Researcher: The target is phenol hydroxylase from Acinetobacter, an enzyme that adds a hydroxyl group to phenol; the chain here may be only one domain of it.
Target: MPVVSYQSNYVGQVRDSQDQFNGHQLLFIEWLGHFSIASPIAVLVKPEMTFQNLIDQVLAASSFVNVDDWKNIDWSKVKWTHFKKSMIVELNSSLAQAGISHKSMLTFETPALTGI
The binder is a nanobody, numbered straight along its chain.
Starting binder: DVQLVESGGGSVQAGGSLRLSCAASGRSIINFVVAWFRQAPGKEREFVVAISTSSGRTSYADSVKGRFTISVDNAKDTVYLQMNSLKPEDTAVYYCAAVELTPDPYLEFQYWGLGTQVTVSS

Predicted structure:
Amino acid sequence: MPVVSYQSNYVGQVRDSQDQFNGHQLLFIEWLGHFSIASPIAVLVKPEMTFQNLIDQVLAASSFVNVDDWKNIDWSKVKWTHFKKSMIVELNSSLAQAGISHKSMLTFETPALTGI
Amino acid sequence: DVQLVESGGGSVQAGGSLRLSCAASGRSIINFVVAWFRQAPGKEREFVVAISTSSGRTSYADSVKGRFTISVDNAKDTVYLQMNSLKPEDTAVYYCAAVELTPDPYLEFQYWGLGTQVTVSS
């Protein structure tokens, strides 16, 4: 059976959106209300990363840990937003399951901590 | 380690063009992601564009898509940003950043240039 008849040149000429930088997607993460170093960090992350892994592996290795308030964060009370829309975060949910996509801005807020 | 030096910034009237260069030294930047970021005074740093130096895959911010083109010359370890149809809102310091692309679950841009100023007057 000739494979050419139904696997011709119609197949997936443009598949560049499937693999964002070797499976990574660009993510910007901002800690709201911490003005002296409040620039978003920029990272490449796998979409299957959970929010718990994001906290433990990405944020804990970032410059955010140098802010005095870092040691006082209660992650159970953190408010999360995606492009300025509030979201409810399940820490065991992946970024993909939460709708976090390539080039997303993710913001977390620690209401009891002011960062002044 | 990798050292990045931007060049090609300057002043131009709206509608004009500039070409930025990001020259890498220290190590080859093959198999890296190289990106341009920009920051205007009083604003947060903003992603502009990224390229995989091995695959040539690119990703552009919506605000620059169709006007900016990124490319790489692996023989020179240099990444270029062609900026056309410039607008006053493109005024910023442009930073080149890079990260080696590994299987790790996350990668942080750890190499940064000092930036080059782009000013677009109306």
């Amino acid at each position: 059976m000739p494979v050419v008849s139904y696997q011709s040149n119609y197949v997936g000429q443009v598949r560049d959106s499937q693999d964002q930088f070797n499976g990574h997607q660009l993510l910007f993460i901002e800690w709201l209300g911490h003005f002296s170093i409040a620039s978003p960090i920029a990272v490449l992350v796998k979409p299957e990363m959970t929010f718990q892994n994001l906290i433990d592996q990405v944020l804990a290795a970032s410059s955010f840990v140098n802010v005095d308030d870092w040691k006082n964060i209660d992650w159970s009370k953190v408010k999360w937003t995606h492009f300025k829309k509030s979201m409810i975060v399940e820490l065991n949910s992946s970024l993909a399951q939460a709708g976090i996509s390539h080039k997303s801005m993710l913001t977390f807020e620690t209401p009891a901590l002011t960062g002044i | 380690d990798v050292q990045l030096v931007e060049s090609g910034g300057g002043s131009v009237q709206a509608g004009g063009s500039l070409r930025l260069s990001c020259a890498a030294s220290g190590r080859s930047i093959i198999n890296f992601v190289v990106a341009w970021f920009r920051q205007a005074p009083g604003k947060e740093r903003e992603f502009v564009v990224a390229i995989s130096t091995s695959s040539g895959r690119t990703s552009y911010a919506d605000s620059v898509k169709g006007r900016f083109t990124i490319s790489v010359d692996n023989a020179k370890d240099t990444v270029y940003l062609q900026m056309n149809s410039l607008k006053p809102e493109d005024t910023a310091v442009y930073y080149c950043a890079a990260v080696e692309l590994t299987p790790d679950p996350y990668l942080e841009f750890q190499y940064w240039g000092l930036g080059t100023q782009v000013t677009v007057s109306s």
What does the site look like?

Modeller: Its centre is greasy: target strand residues L26, F28, A42, V43, L44 and V45, with F21 on a neighbouring loop and V58 on a helix. Charged and polar residues surround it, including D16, D19, N22, K46, H102 and K103. In the starting model, binder CDR3 does most of the work. Y106 reaches V45, M49, Q57 and V58, F109 covers L26, A42 and L44, and the backbones of P105 and L107 hydrogen-bond to those of K46 and L44. V33 in CDR1 and S52 and S59 in CDR2 meet F21. Everything said here about structure or binding is a structure-prediction model's reasonable guess, not a measurement.

Researcher: Step 1 changes CDR2 and CDR3 together. After the S59->N + L107->I mutations, is the predicted binding to the target going down?

Modeller: Yes, it goes down, by a large margin in the predictions, so the start remains the running best. S59 touches F21 and hydrogen-bonds to H102; L107 lies against H24 and L44. With both mutations the model finds no placement it trusts, so there are no new contacts to read, and the pair can't be separated.

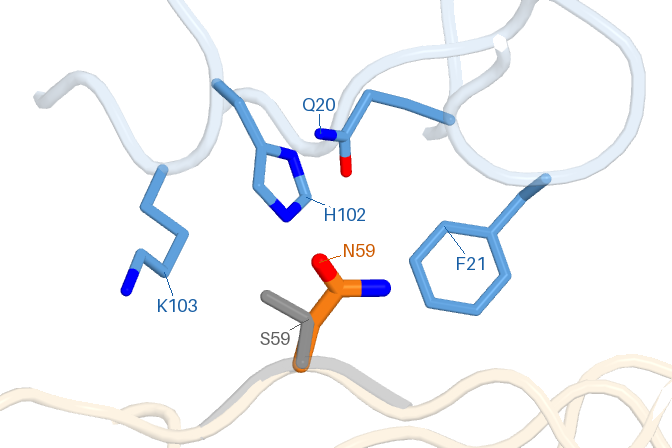
S59->N laid onto the earlier design's pose, old side chain gray, new one orange, and target residues Q20, F21, H102 and K103 blue. Here and below, any dashes link polar atoms that lie close in one sampled model; a bond that most other predictions lack is treated as absent in the text.

Researcher: Step 2 goes to the end of CDR3. If we swap in the F109->Q variant, does the binder hold onto the target any differently?

Modeller: Yes, it is predicted to lose hold, and badly; the running best is unchanged. F109 covers L26, A42 and L44, all greasy. Q109 gets no reliable placement. A likely reason is polarity: glutamine's amide is a poor match for that surface.

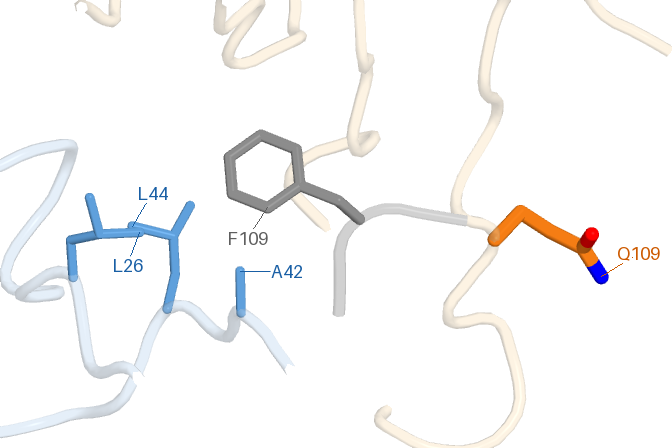
F109->Q laid onto the earlier design's pose, with target residues L26, A42 and L44.

Researcher: Step 3 is in CDR2, where S52 sits against target F21. If we make S52->Y, do we lose affinity?

Modeller: Yes, predicted affinity falls, though less drastically than in the first two steps, and the mutation is dropped. The model can't place Y52 with confidence. Tyrosine is far bulkier than serine, so crowding near F21 is a plausible cause, but no contacts are there to confirm it.

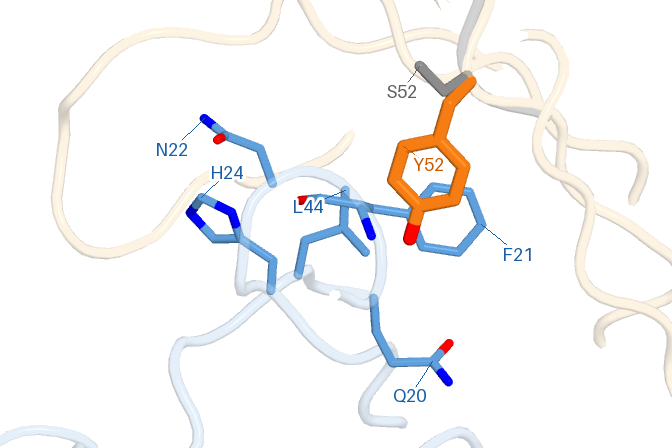
S52->Y laid onto the earlier design's pose, with target residues Q20, F21, N22, H24 and L44.

Researcher: Step 4 takes two CDR3 residues at once. After the L107->H + F109->L mutations, does predicted binding go down?

Modeller: Yes, it is predicted to go down, and the start is still the running best. L107 rests on H24 and L44, and F109 on L26, A42 and L44. Neither replacement is placed reliably. The pair swaps one greasy side chain for a polar one and an aromatic ring for something smaller; which matters more, this step can't say.

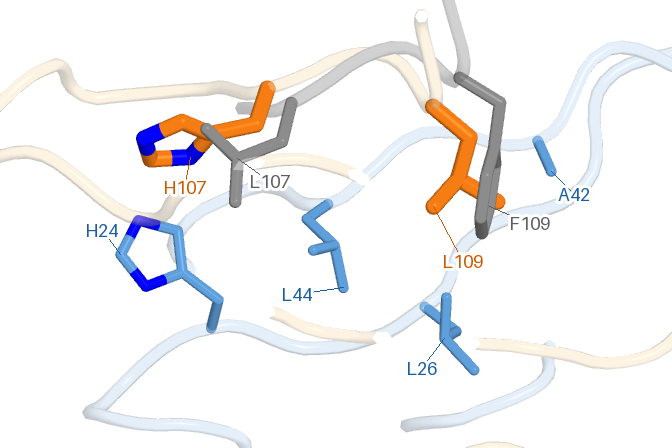
L107->H and F109->L, with target residues H24, L26, A42 and L44.

Researcher: Step 5 also pairs two CDR3 mutations. If we swap in the P103->D + Y106->F variant, does the binder hold on any differently?

Modeller: Yes, it is predicted to hold on better, and this double mutant becomes the running best. P103 has only a marginal contact with K46; D103 hydrogen-bonds to N22. Y106 loses its side-chain hydrogen bond to the Q57 backbone, yet F106 keeps V45, M49, Q57 and V58. The new polar contact may help, but the two mutations arrive together, so neither can claim the gain.

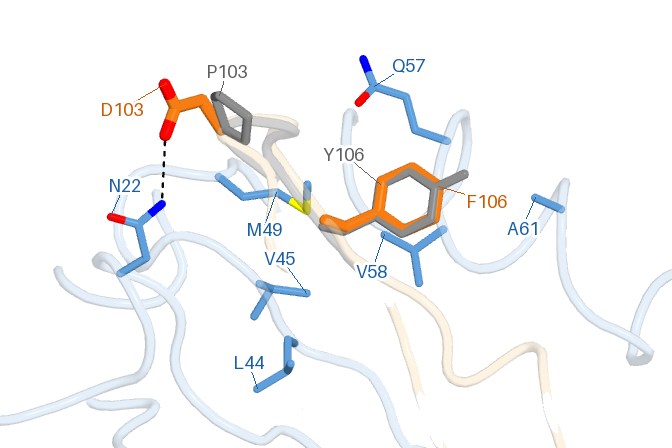
Y106->F and P103->D, with target residues N22, L44, V45, M49, Q57, V58 and A61.

Researcher: Step 6 returns to positions 59 and 107, on the new running best. If we make S59->N + L107->T, do we lose affinity?

Modeller: Yes, predicted affinity falls a long way, and the pair is rejected. In the running best, S59 hydrogen-bonds to D16 and H102. N59 keeps H102 and adds K103 but loses D16. T107 keeps the backbone hydrogen bond to L44 while its side chain leaves H24 and L44. D62 also loses its salt bridge with K103. Those losses may contribute, but the shares can't be divided.

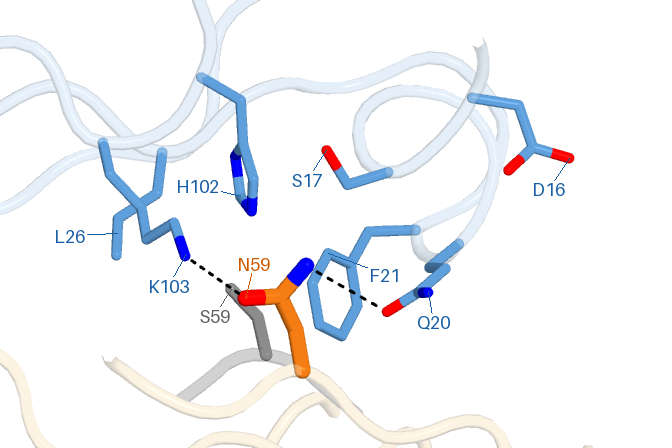
S59->N, with target residues D16, S17, Q20, F21, L26, H102 and K103.

Researcher: Step 7 tries a greasy, non-aromatic side chain at the end of CDR3. After F109->I, is predicted binding going down?

Modeller: Yes, it is expected to go down, so F109 stays. I109 still meets A42, and its backbone gains a hydrogen bond there, but the contact with L26 disappears. The whole placement shifts, and S52 comes away from F21. Isoleucine is greasy but has no ring, so it probably covers this patch less well.

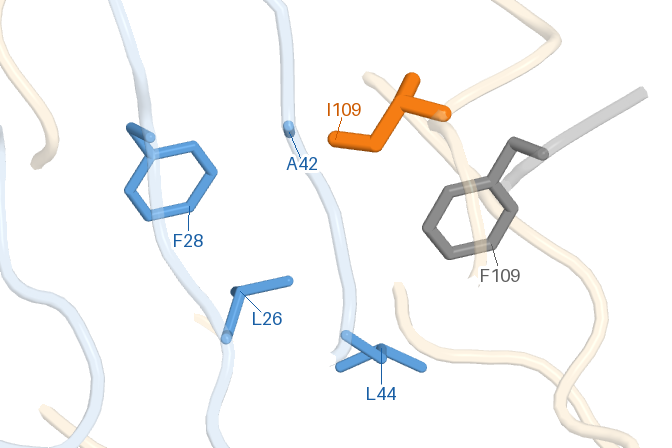
F109->I, with target residues L26, F28, A42 and L44.

Researcher: Step 8 is at the edge, where R57 in CDR2 only grazes D19 and F21. If we swap in R57->H, does the binder hold onto the target any differently?

Modeller: Not really; the prediction is about the same as before, and R57 is kept. H57 lies more fully against D19, Q20 and F21, yet that brings no predicted gain. The contacts don't explain why.

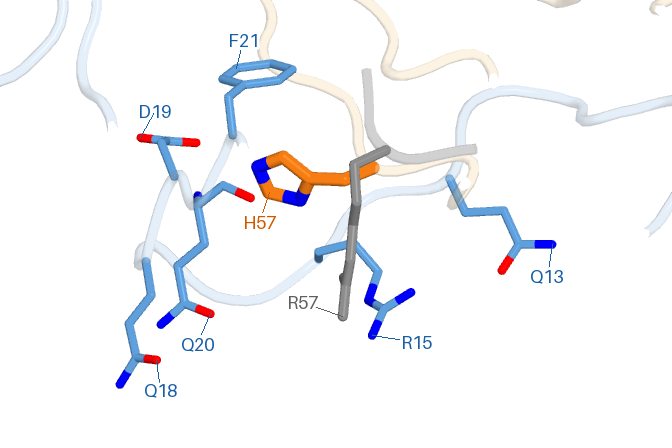
R57->H, with target residues Q13, R15, Q18, D19, Q20 and F21.

Researcher: Step 9 revisits position 106, now a phenylalanine. If we make F106->L, do we lose affinity?

Modeller: No, predicted affinity is roughly kept, without the improvement needed to replace the running best. L106 still reaches Q57 and V58, and trades V45 and M49 for V43. The placement shifts, with P105 now touching K46 and F109 leaving A42. Leucine is greasy too, which probably suits this pocket.

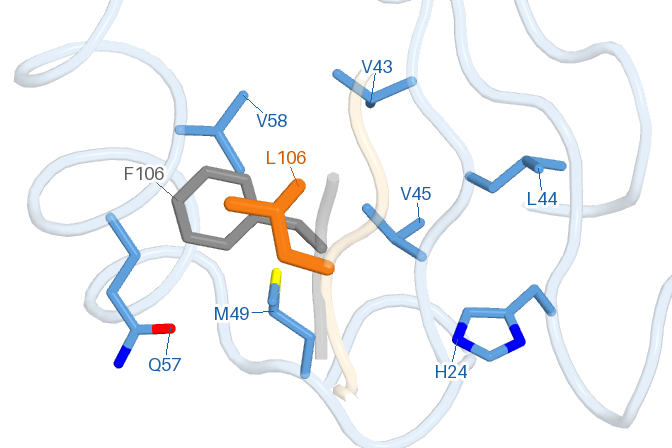
F106->L, with target residues H24, V43, L44, V45, M49, Q57 and V58.

Researcher: Step 10 joins CDR1 to CDR3. After the V33->I + F106->E mutations, does predicted binding go down?

Modeller: Yes, it goes down steeply in the predictions, and neither mutation is carried forward. V33 sits on F21 and L44, F106 on V45, M49, Q57 and V58. The model has no dependable placement for the double mutant. A charged glutamate is a poor fit for a mostly greasy pocket, which may be the cause, though V33->I is not tested alone.

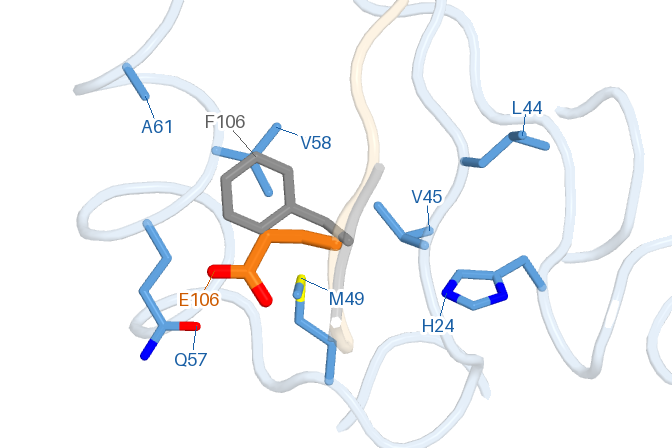
F106->E, with target residues H24, L44, V45, M49, Q57, V58 and A61.

Researcher: Step 11 lengthens an acidic side chain in CDR3. If we swap in D104->E, does the binder hold on any differently?

Modeller: Not really; it is predicted to bind about as before, and D104 remains. The recorded contact is a hydrogen bond from the binder's backbone to H24, and E104 keeps it. Since the side chain isn't making that contact, its length probably matters little.

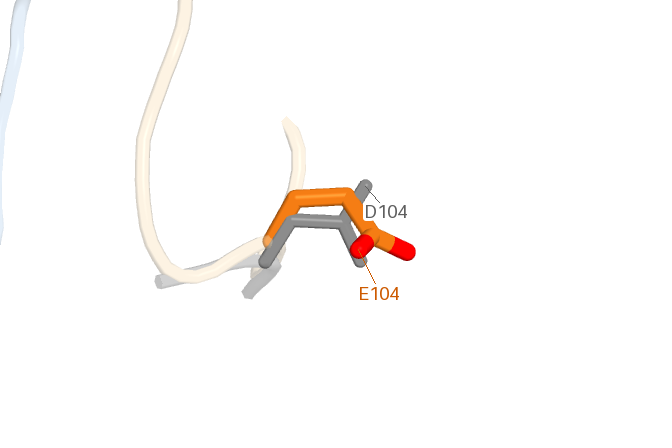
D104->E, with no target residue close enough to be drawn.

Researcher: Step 12 is V33 again, alone this time. If we make V33->Y, do we lose affinity?

Modeller: Yes, a large predicted loss, and V33 stays. Valine fits against F21 and L44; with Y33, the model gives no placement worth trusting. Tyrosine is much larger, so it may simply not fit between the binder and those two residues.

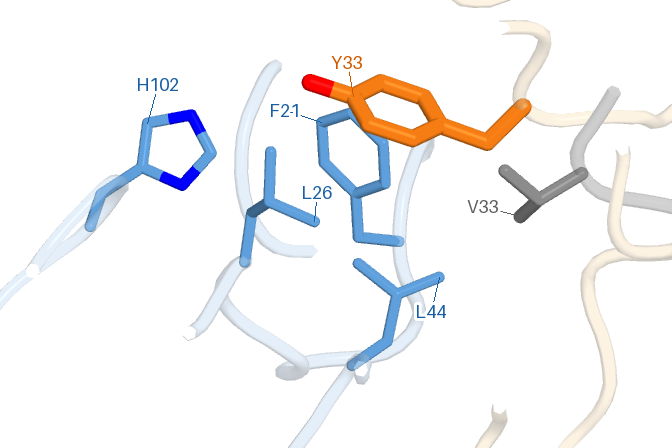
V33->Y, with target residues F21, L26, L44 and H102.

Researcher: Step 13 isolates a mutation seen earlier in a pair. After F109->L, is predicted binding going down?

Modeller: Yes, it goes down in the predictions, and the running best holds. L109 gains a backbone hydrogen bond with A42, but its side chain no longer rests on L26 or A42. Elsewhere, D62 loses K103 and F106 loses M49. As with isoleucine, the missing ring is the likely problem.

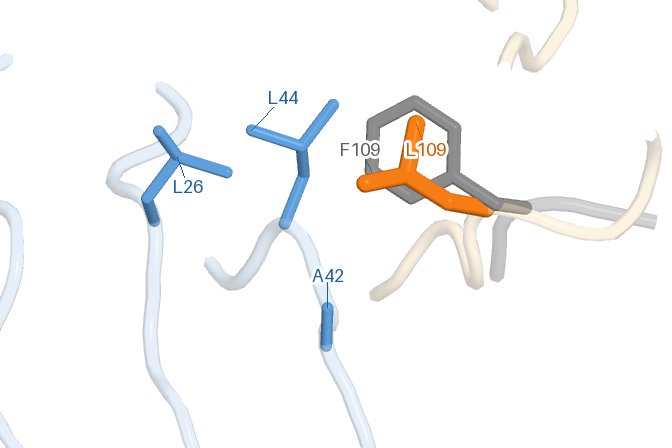
F109->L, with target residues L26, A42 and L44.

Researcher: Step 14 combines CDR2 and CDR3. If we swap in R57->V + L107->F, does the binder hold onto the target any differently?

Modeller: Not really; predicted binding is about level, and the pair is not adopted. V57 meets F21. F107 keeps everything L107 had: H24, L44 and the backbone hydrogen bond to L44. The placement moves, though: the S54 backbone gains a hydrogen bond to Y10, while D103 loses N22 and L101 loses F21. Gains and losses may offset each other.

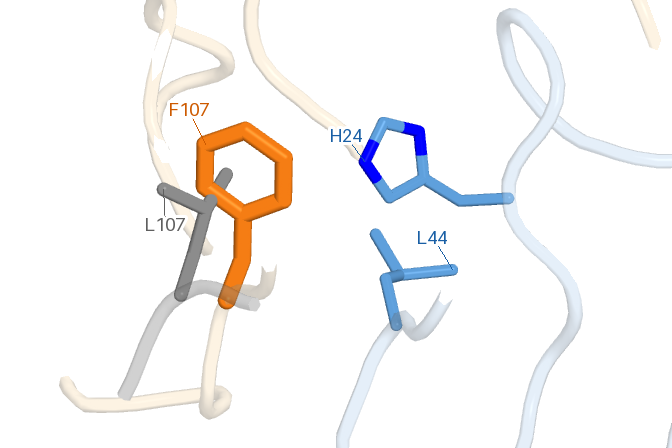
L107->F, with target residues H24 and L44.

Researcher: Step 15 removes the side chain at 107 altogether. If we make L107->G, do we lose affinity?

Modeller: No, we are predicted to gain it, and L107->G joins the running best. G107 gives up H24 and the side-chain contact with L44 but keeps the backbone hydrogen bond to L44. Nearby, R45 hydrogen-bonds to the P40 backbone and F47 reaches K103, while D62 loses its salt bridge there. The contacts don't clearly account for the gain; they show only that the leucine side chain isn't essential.

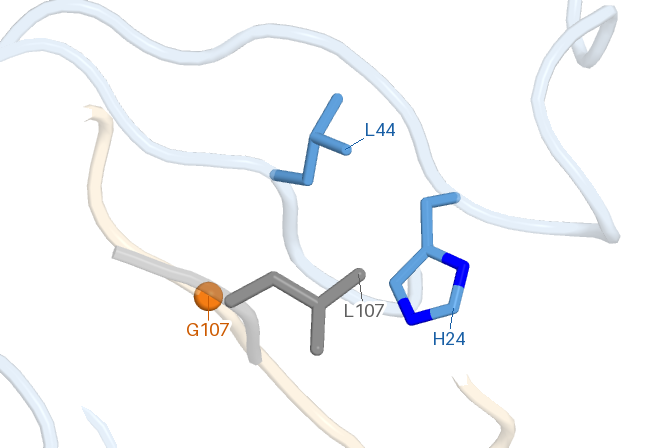
L107->G, with target residues H24 and L44.

Researcher: Step 16 puts an acid at P105, whose backbone pairs with K46. After P105->E, is predicted binding going down?

Modeller: No, it is predicted to go up instead, and P105->E is carried forward. E105 keeps the same backbone hydrogen bond with K46, and no other contact changes. A negative charge near a lysine may be favourable, but the model shows no salt bridge, so that is only an inference.

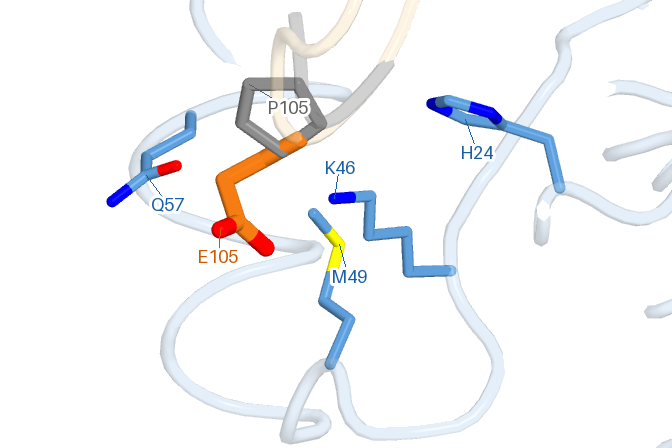
P105->E, with target residues H24, K46, M49 and Q57.

Researcher: Step 17 tests S59 by itself. If we swap in S59->G, does the binder hold on any differently?

Modeller: Yes, it is predicted to lose hold, by a wide margin, and S59 stays. Serine hydrogen-bonds to D16 and H102 and touches F21. Glycine has no side chain to do any of that, which probably explains the loss, although the model offers no confident placement for it.

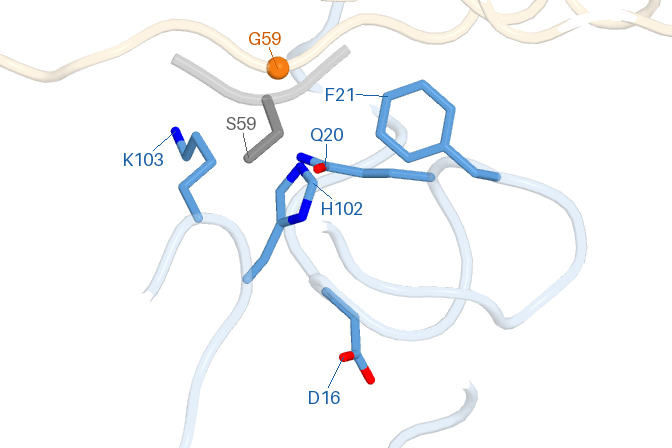
S59->G, with target residues D16, Q20, F21, H102 and K103.

Researcher: Which design finishes as the best?

Modeller: The one from step 16, carrying P103->D, P105->E, Y106->F and L107->G. It is predicted to bind far better than the start, with a confident modelled interface.
Final binder: DVQLVESGGGSVQAGGSLRLSCAASGRSIINFVVAWFRQAPGKEREFVVAISTSSGRTSYADSVKGRFTISVDNAKDTVYLQMNSLKPEDTAVYYCAAVELTDDEFGEFQYWGLGTQVTVSS

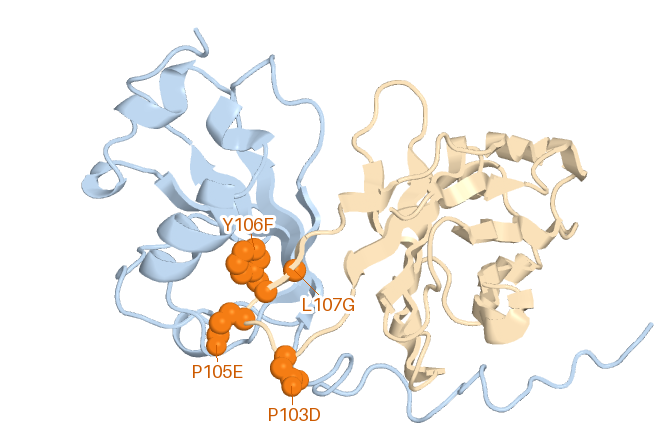
The whole final complex, target pale blue and binder pale orange, with the side chains that differ from the start as orange spheres.

Researcher: So what does this target want from a binder?

Modeller: The predictions favor an aromatic ring at 109, against L26 and A42: glutamine, isoleucine and leucine all do worse there. Position 106 wants a greasy side chain for V45, Q57 and V58. Phenylalanine and leucine rank alike, while glutamate fails in a pair that also changes V33. Small residues suit the F21 side: keep V33 and S52, since tyrosine hurts at both. Keep S59 for D16 and H102; glycine fails alone, and asparagine fails in both pairs tried.

At 107, the backbone bond to L44 seems to matter more than the side chain, and glycine is the best seen. Acids suit the CDR3 stretch near N22 and K46: E105 helps on its own, while D103 is tested only alongside Y106->F. Positions 57 and 104 look tolerant, so they offer little to gain from the mutations tried. Above all, avoid polar or charged side chains against the greasy strands, and bulk beside F21.